Editing a minibinder against a Pseudonocardiaceae histidine kinase

The starting design is a 69-residue minibinder with a helix and three strands, set against a mostly helical surface of a Pseudonocardiaceae histidine kinase. All structures and binding outcomes here are computed predictions, not measurements.

Target, possibly a single domain: MTGFLRRTLRWINARPTRLRDPGAVFSQRREELEQVLHDGPALRASSLALELALISMSANDPSLRARIDTAQTGVQQMLDELRNLGERLYPPVLRSSGIESAVRTVAEKQRVLLTLDVLSGESDLITQSRACLLIADHLRSLRPGTAATVKVRGSRKFVRVSITHQVQDQPEPKRHWAVIRCG

Starting binder: SMSKKDLKRIKREIKEFSKEAQEKALKLFEEKNIPESEFTKVFENESGKKMKLTLIPIFGAGGRMYVYV

Computed backbone of the complex, before any changes:
Amino acid sequence: MTGFLRRTLRWINARPTRLRDPGAVFSQRREELEQVLHDGPALRASSLALELALISMSANDPSLRARIDTAQTGVQQMLDELRNLGERLYPPVLRSSGIESAVRTVAEKQRVLLTLDVLSGESDLITQSRACLLIADHLRSLRPGTAATVKVRGSRKFVRVSITHQVQDQPEPKRHWAVIRCG
Amino acid sequence: SMSKKDLKRIKREIKEFSKEAQEKALKLFEEKNIPESEFTKVFENESGKKMKLTLIPIFGAGGRMYVYV
């Protein structure tokens, strides 16, 4: 009884879990929201940062300059927060450098110890975005310091994604997978 | 204090730098191999006060940038 129950629990915990493909429409919406976030609040915060810097350059009173510099620090922190949120919506590196660079950037920011193996063919950008967002969202759910292996295999019709990572206090890693239909 | 003439000059220089950075970023995006880029310039008024401007492009987004000071 005890041995059977322990083996059964290990088997259940070792089973691969299917990741949720966000779909083409949802992935496009995230990209659009990132653009709105930047063109609205991020751009306005950037304008405030510039105005504060110009005012600080003009101020002669040291106590006024100190107050301006404190406000500038707050604006710079808001810019960092907006940029971080935008990157969570849609990794900007994906457009310029592809899925491998985008996944590495997310892992670095999350402090995940990443092993990445990408064999992607001529899959289109929308399919790459779906795979990238699926991987990025999962990596962001991991604790800092987690070791994770990500494999991406592309063909003309499908992209397969596999994510395996260590779970604290468990000898067996968790495995996740997805198949994304191209087109 | 900073004169109106000095302020106008610094604003013009910032605009020129931003335009140059945007053009460089769009050109680098066409070359398809820049994982990270930022453009930095220091501006100084007549009193010697300095401001460091950092532009971080969002590649693939028509030259959009985050602006840090």

Residues belong to the binder unless marked as the target's. The third strand makes backbone hydrogen bonds to target H38 and S46. Its Y66 rests against target H38, A42 and R83, and its Y68 against target L79, D80 and R83. The helix covers target L50, L54 and M57. Each mutant is made from and compared with the parent sequence, the best design so far.

Q: Does the G62K, Y68W mutant retain, exceed or fall short of the parent sequence's binding?

A: It falls far short in the prediction. Y68 hydrogen-bonds to target D80, while W68 only leans on it and loses target L79 and R83. K62 grazes target Q35, and the binder shifts. Losing the tyrosine hydroxyl may contribute.

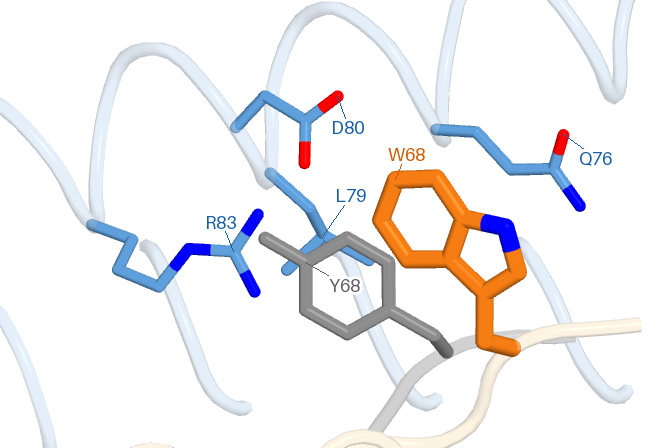
Y68W, with the old side chain gray, the new one orange, and target Q76, L79, D80 and R83 blue. In every panel, a dashed line is a polar contact in that particular model; only those that persist from model to model count as bonds in the text.

Q: Do S1W, K32T and I58H reduce the binder's hold?

A: Yes, the predicted hold is greatly reduced. In the parent sequence, S1's backbone bonds to target N60, K32 skims target S96, and I58 lies against target H38. The mutant cannot be placed reliably, so its contacts offer no explanation.

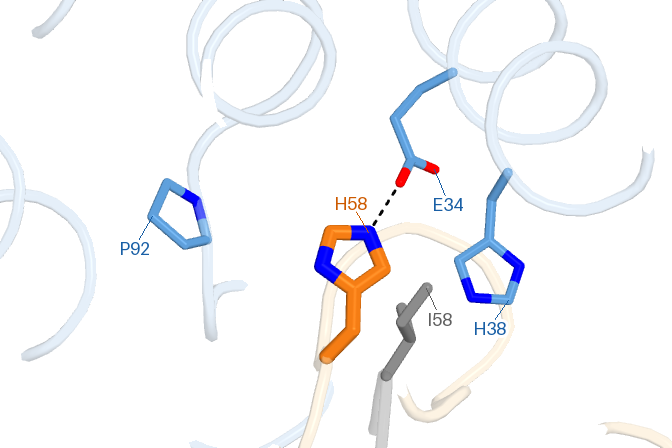
I58H with target E34, H38 and P92.

Q: Do R64Y and Y66W improve complementarity at the interface?

A: No, predicted binding worsens sharply. Both original residues contact target H38, and no dependable arrangement emerges after the edits. The new rings may crowd that patch.

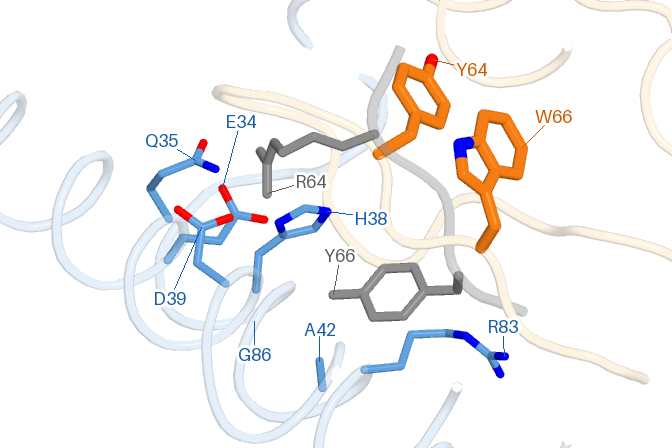
R64Y and Y66W near target H38, A42 and R83.

Q: Imagine changing the parent sequence by K11Y, N45V and V69Y. How does affinity compare?

A: Predicted affinity is much lower, and placement is uncertain. Originally K11 meets target L54, and V69 fits against target A49 and A53, where tyrosine may be too large. Valine also cannot reproduce N45's hydrogen bond to the target M57 backbone.

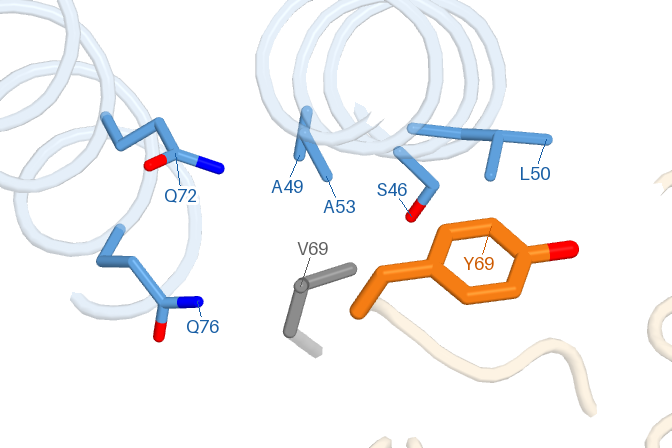
V69Y near target A49, A53, Q72 and Q76.

Q: With I56E, A61L and Y68H, does binding match, exceed or trail that of the parent sequence?

A: It is predicted to trail. E56 turns contact with target R83 into a salt bridge, and position 61 still just brushes target R95. However, H68 loses the tyrosine's packing and its bond to target D80, and F29 leaves target S96. These losses seem to outweigh the charge pair.

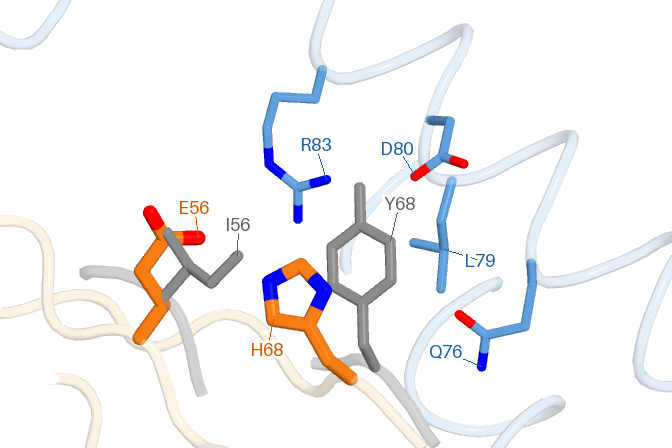
Y68H and I56E with target Q76, L79, D80 and R83.

Q: Do Q22K, P35A and K49R loosen the hold on the target?

A: No, the predicted hold becomes firmer, and all three edits enter the parent sequence. R49 keeps the lysine's contact with target M57 and adds hydrogen bonds to the backbone of target S56, M57 and A59. Arginine's broad donor group plausibly suits this helix end, despite positive target R65 nearby. A35 also settles against target V93, while position 22 makes no lasting contact. No edit can be credited alone.

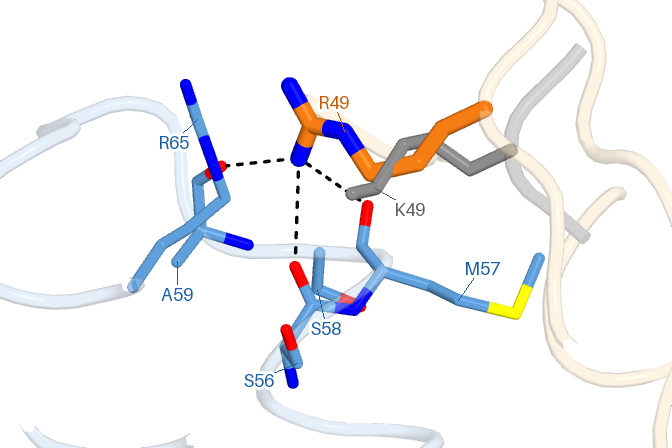
K49R near target S56, M57, A59 and R65.

Q: Do F43L, M65Q and Y66W make the surfaces fit better?

A: No, modelled binding is far worse. W66 gives up the tyrosine's seat at target H38, A42 and R83 and only grazes target L43. Q65 gains a hydrogen bond to target D39, and position 43 stays peripheral. The binder moves, separating K11, I56 and R64 from their partners.

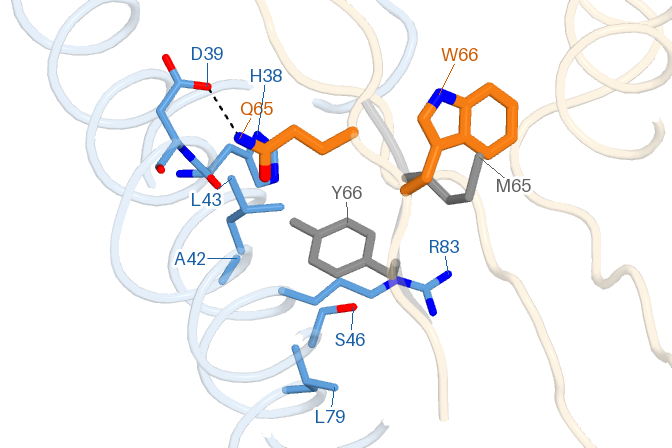
Y66W and M65Q near target H38, D39, L43 and R83.

Q: Suppose the only edits are R49L and F59Y. What happens to affinity?

A: Predicted affinity drops steeply, with no trustworthy placement. Leucine cannot make R49's hydrogen bonds to the target backbone. That seems the likelier cause, since F59 only skims target P92 and S96.

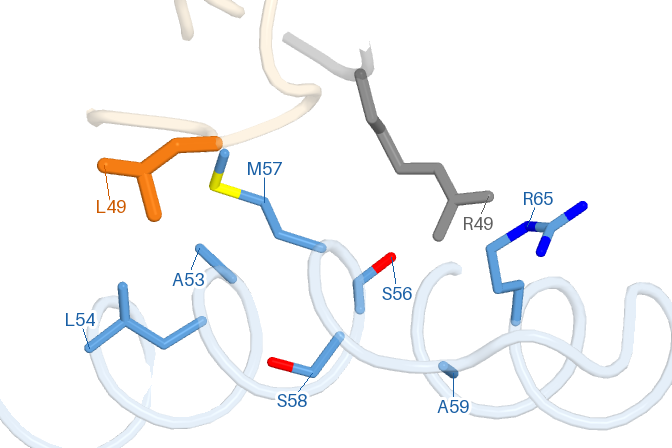
R49L overlaid on the earlier pose, near target S56, M57, A59 and R65.

Q: Does the F29Q, L53M, Y66Q mutant equal, surpass or fall below the parent sequence?

A: Its predicted binding falls far below. Q66 keeps target R83 but loses target H38 and A42, suggesting that a ring is needed to span them. Q29 and M53 make no lasting contact, and V67's backbone bond to target S46 disappears.

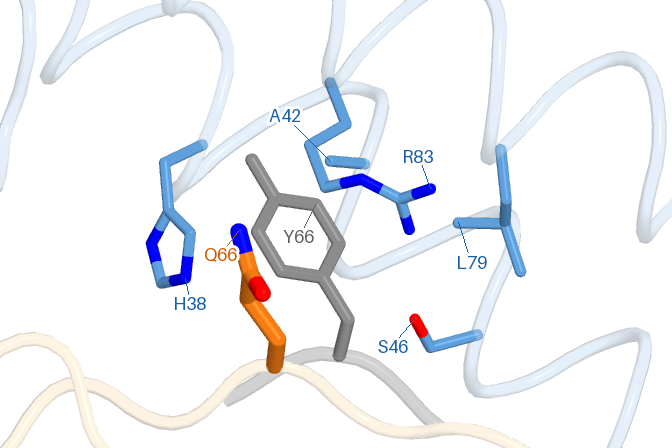
Y66Q near target H38, A42 and R83.

Q: Do I14F, F43N and G60T weaken the binder's grip?

A: Yes, the computed grip is much weaker, and the binder's position is unresolved. I14 rests on target L50, where phenylalanine may fit poorly. F43 and G60 have only slight contacts, so their replacements might instead disturb the binder's own shape.

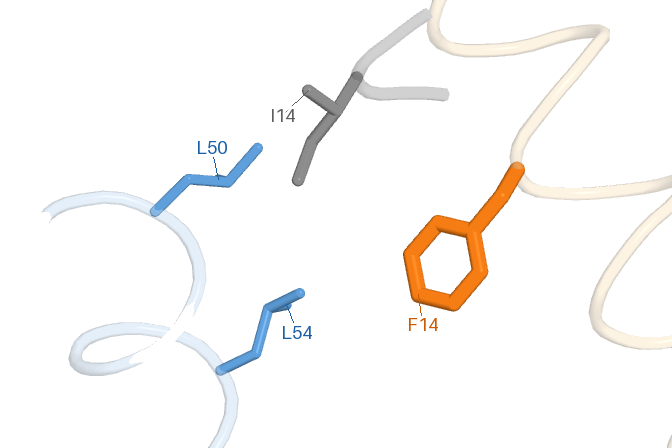
I14F overlaid on the earlier pose, with target L50 and L54.

Q: Is complementarity improved by M2I, L53K and Y66W?

A: No, predicted binding is much worse, without a reliable arrangement. M2 originally lies against target M57 and S58. K53 may bring charge near nonpolar target L50, and tryptophan again replaces the tyrosine that spans target H38, A42 and R83.

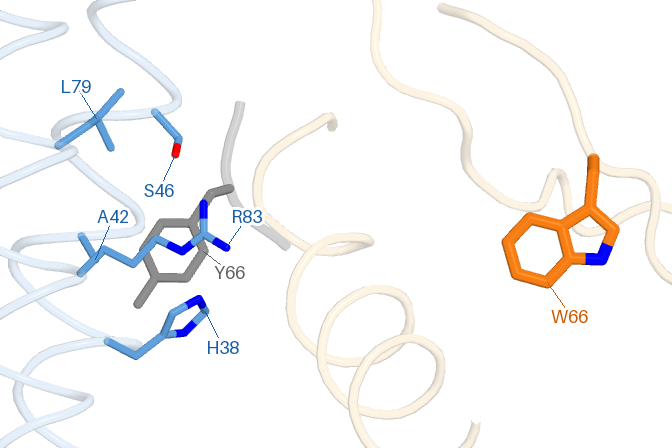
Y66W overlaid on the earlier pose, near target H38, A42 and R83.

Q: Picture the parent sequence with A35V, I56D and Y68L. How does its affinity compare?

A: Expected affinity is far lower. L68 loses the tyrosine's contacts with target L79 and D80, and V35 leaves target V93. D56 forms a salt bridge with target R83, but the binder shifts and Y66 parts from target H38 and R83.

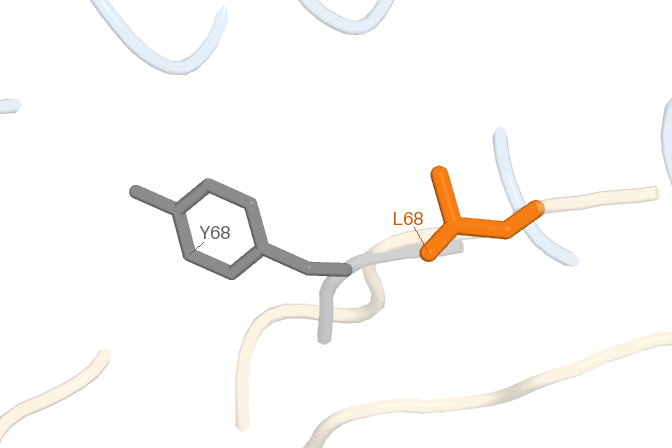
Y68L, with the old binder overlaid on the new pose and no target residue close enough to draw.

Q: Do E13Q, P57I and M65I preserve, raise or lower binding?

A: They raise predicted binding and join the parent sequence. M65 only brushes target H38 and S46, whereas I65 makes a backbone hydrogen bond to target H38, as the starting design does. Positions 13 and 57 have no lasting contact before or after. Isoleucine favors strands and may steady this region, but the edits' effects cannot be separated.

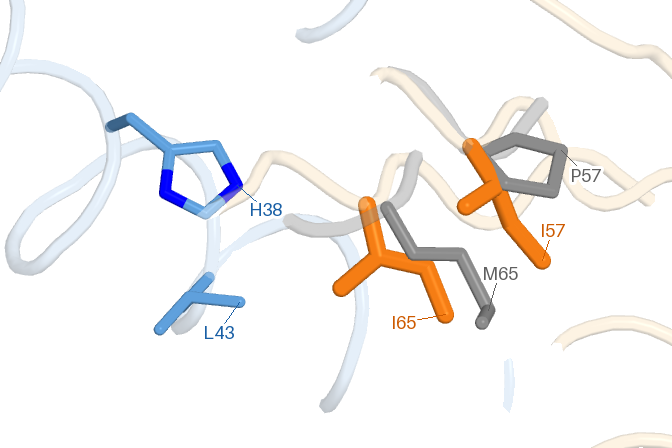
M65I and P57I with target H38 and L43.

Q: Is the hold reduced by R49E, Y66T and V69E?

A: Yes, the predicted hold is far weaker, with no dependable placement. E49 might attract target R65, but cannot donate arginine's hydrogen bonds to the target backbone. T66 lacks the ring, and E69 puts a charged side chain where valine meets nonpolar target A49 and A53.

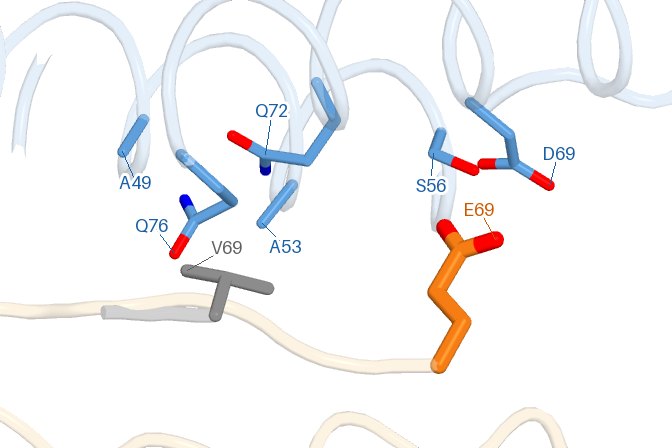
V69E overlaid on the earlier pose, near target A49, A53, Q72 and Q76.

Q: Do L26K and G62K improve the match with the target?

A: Yes, predicted binding improves, and the parent sequence takes both. Neither original residue makes lasting contact. K62 now grazes target Q35 and R95, and R64 trades target Q35 for target P92, which explains little of the gain. G62K's presence here suggests that Y68W is the first mutant's main liability, though the parent sequences differ.

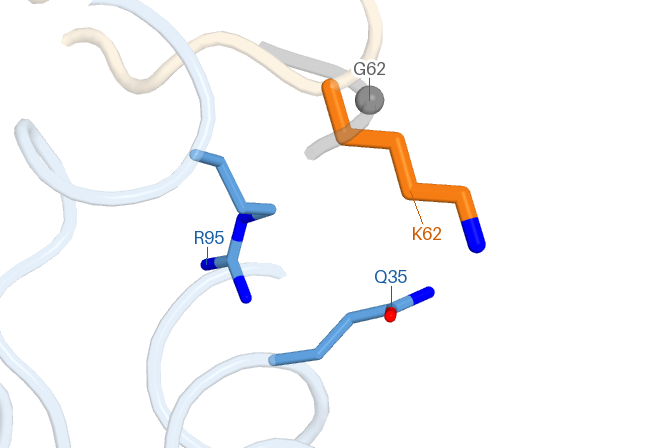
G62K with target Q35 and R95.

Q: Consider a mutant with K11Y, N33L and F59Q. Where does its affinity stand?

A: Predicted affinity is lower. Y11 keeps target L54 and adds a hydrogen bond to target E51, and L33's backbone bonds to target S97. However, the binder shifts, Q59 and F29 lose target S96, S1 loses target N60, and E36's salt bridge to target R83 breaks. The losses apparently outweigh the gains.

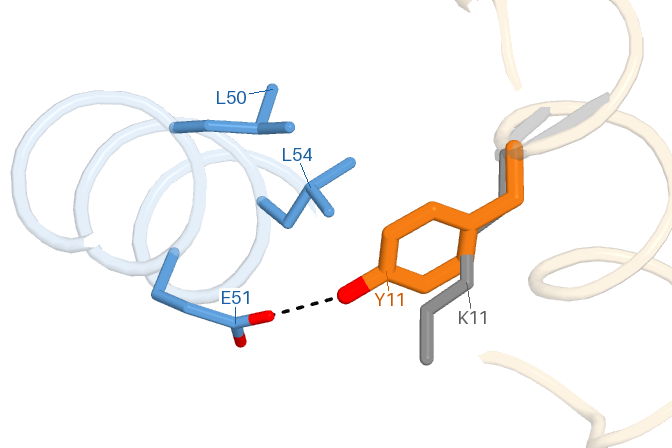
K11Y with target L50, E51 and L54, the old binder overlaid on the new pose.

Q: Does the Q13E, V42E mutant retain, exceed or fall short of the parent sequence's binding?

A: It retains about the same predicted binding and is not carried forward. Neither position steadily contacts the target before or after. Since Q13E reverses E13Q, that earlier edit probably contributes little.

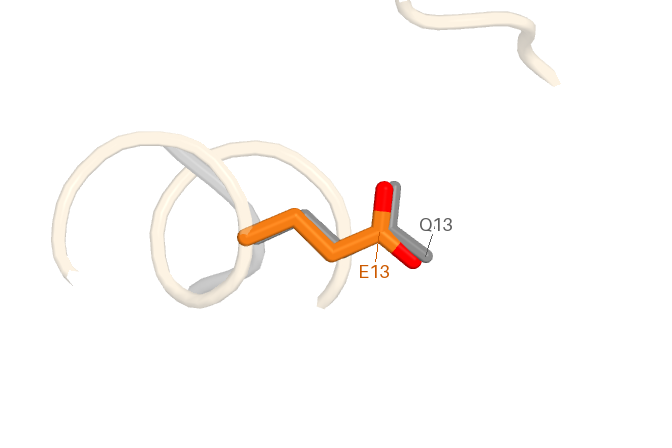
Q13E, with no target residue close enough to draw.

The best design carries E13Q, Q22K, L26K, P35A, K49R, P57I, G62K and M65I. Its interface is confidently modelled, and its predicted binding is far better than the starting design's.

Final binder: SMSKKDLKRIKRQIKEFSKEAKEKAKKLFEEKNIAESEFTKVFENESGRKMKLTLIIIFGAKGRIYVYV

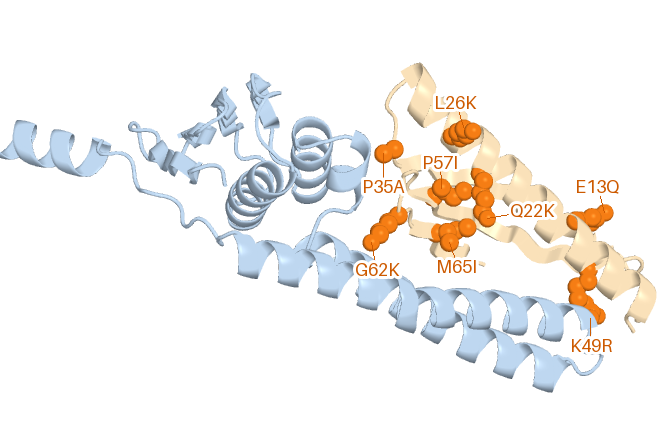
The final complex, with the target pale blue, the binder pale orange and the edited side chains as orange spheres.

The predictions favor a third strand whose backbone bonds to target H38 and S46, with tyrosines at 66 and 68. Y66 spans target H38, A42 and R83, while Y68 covers target L79 and hydrogen-bonds to target D80. Every mutant replacing either fares worse, though always alongside other edits.

They also favor nonpolar side chains at 2, 7, 10, 14, 51 and 69 along the target stretch from A49 to M57, and hydrogen-bond donors, N45 and R49, for the target backbone at its end. Small A35 against target V93 and branched I65 each belong to an improved mutant.

The predictions discourage trading these contacts for a new salt bridge or hydrogen bond. More tentatively, they disfavor added bulk at 14 or 69 and charged side chains at 53 or 69, beside the target's nonpolar patch.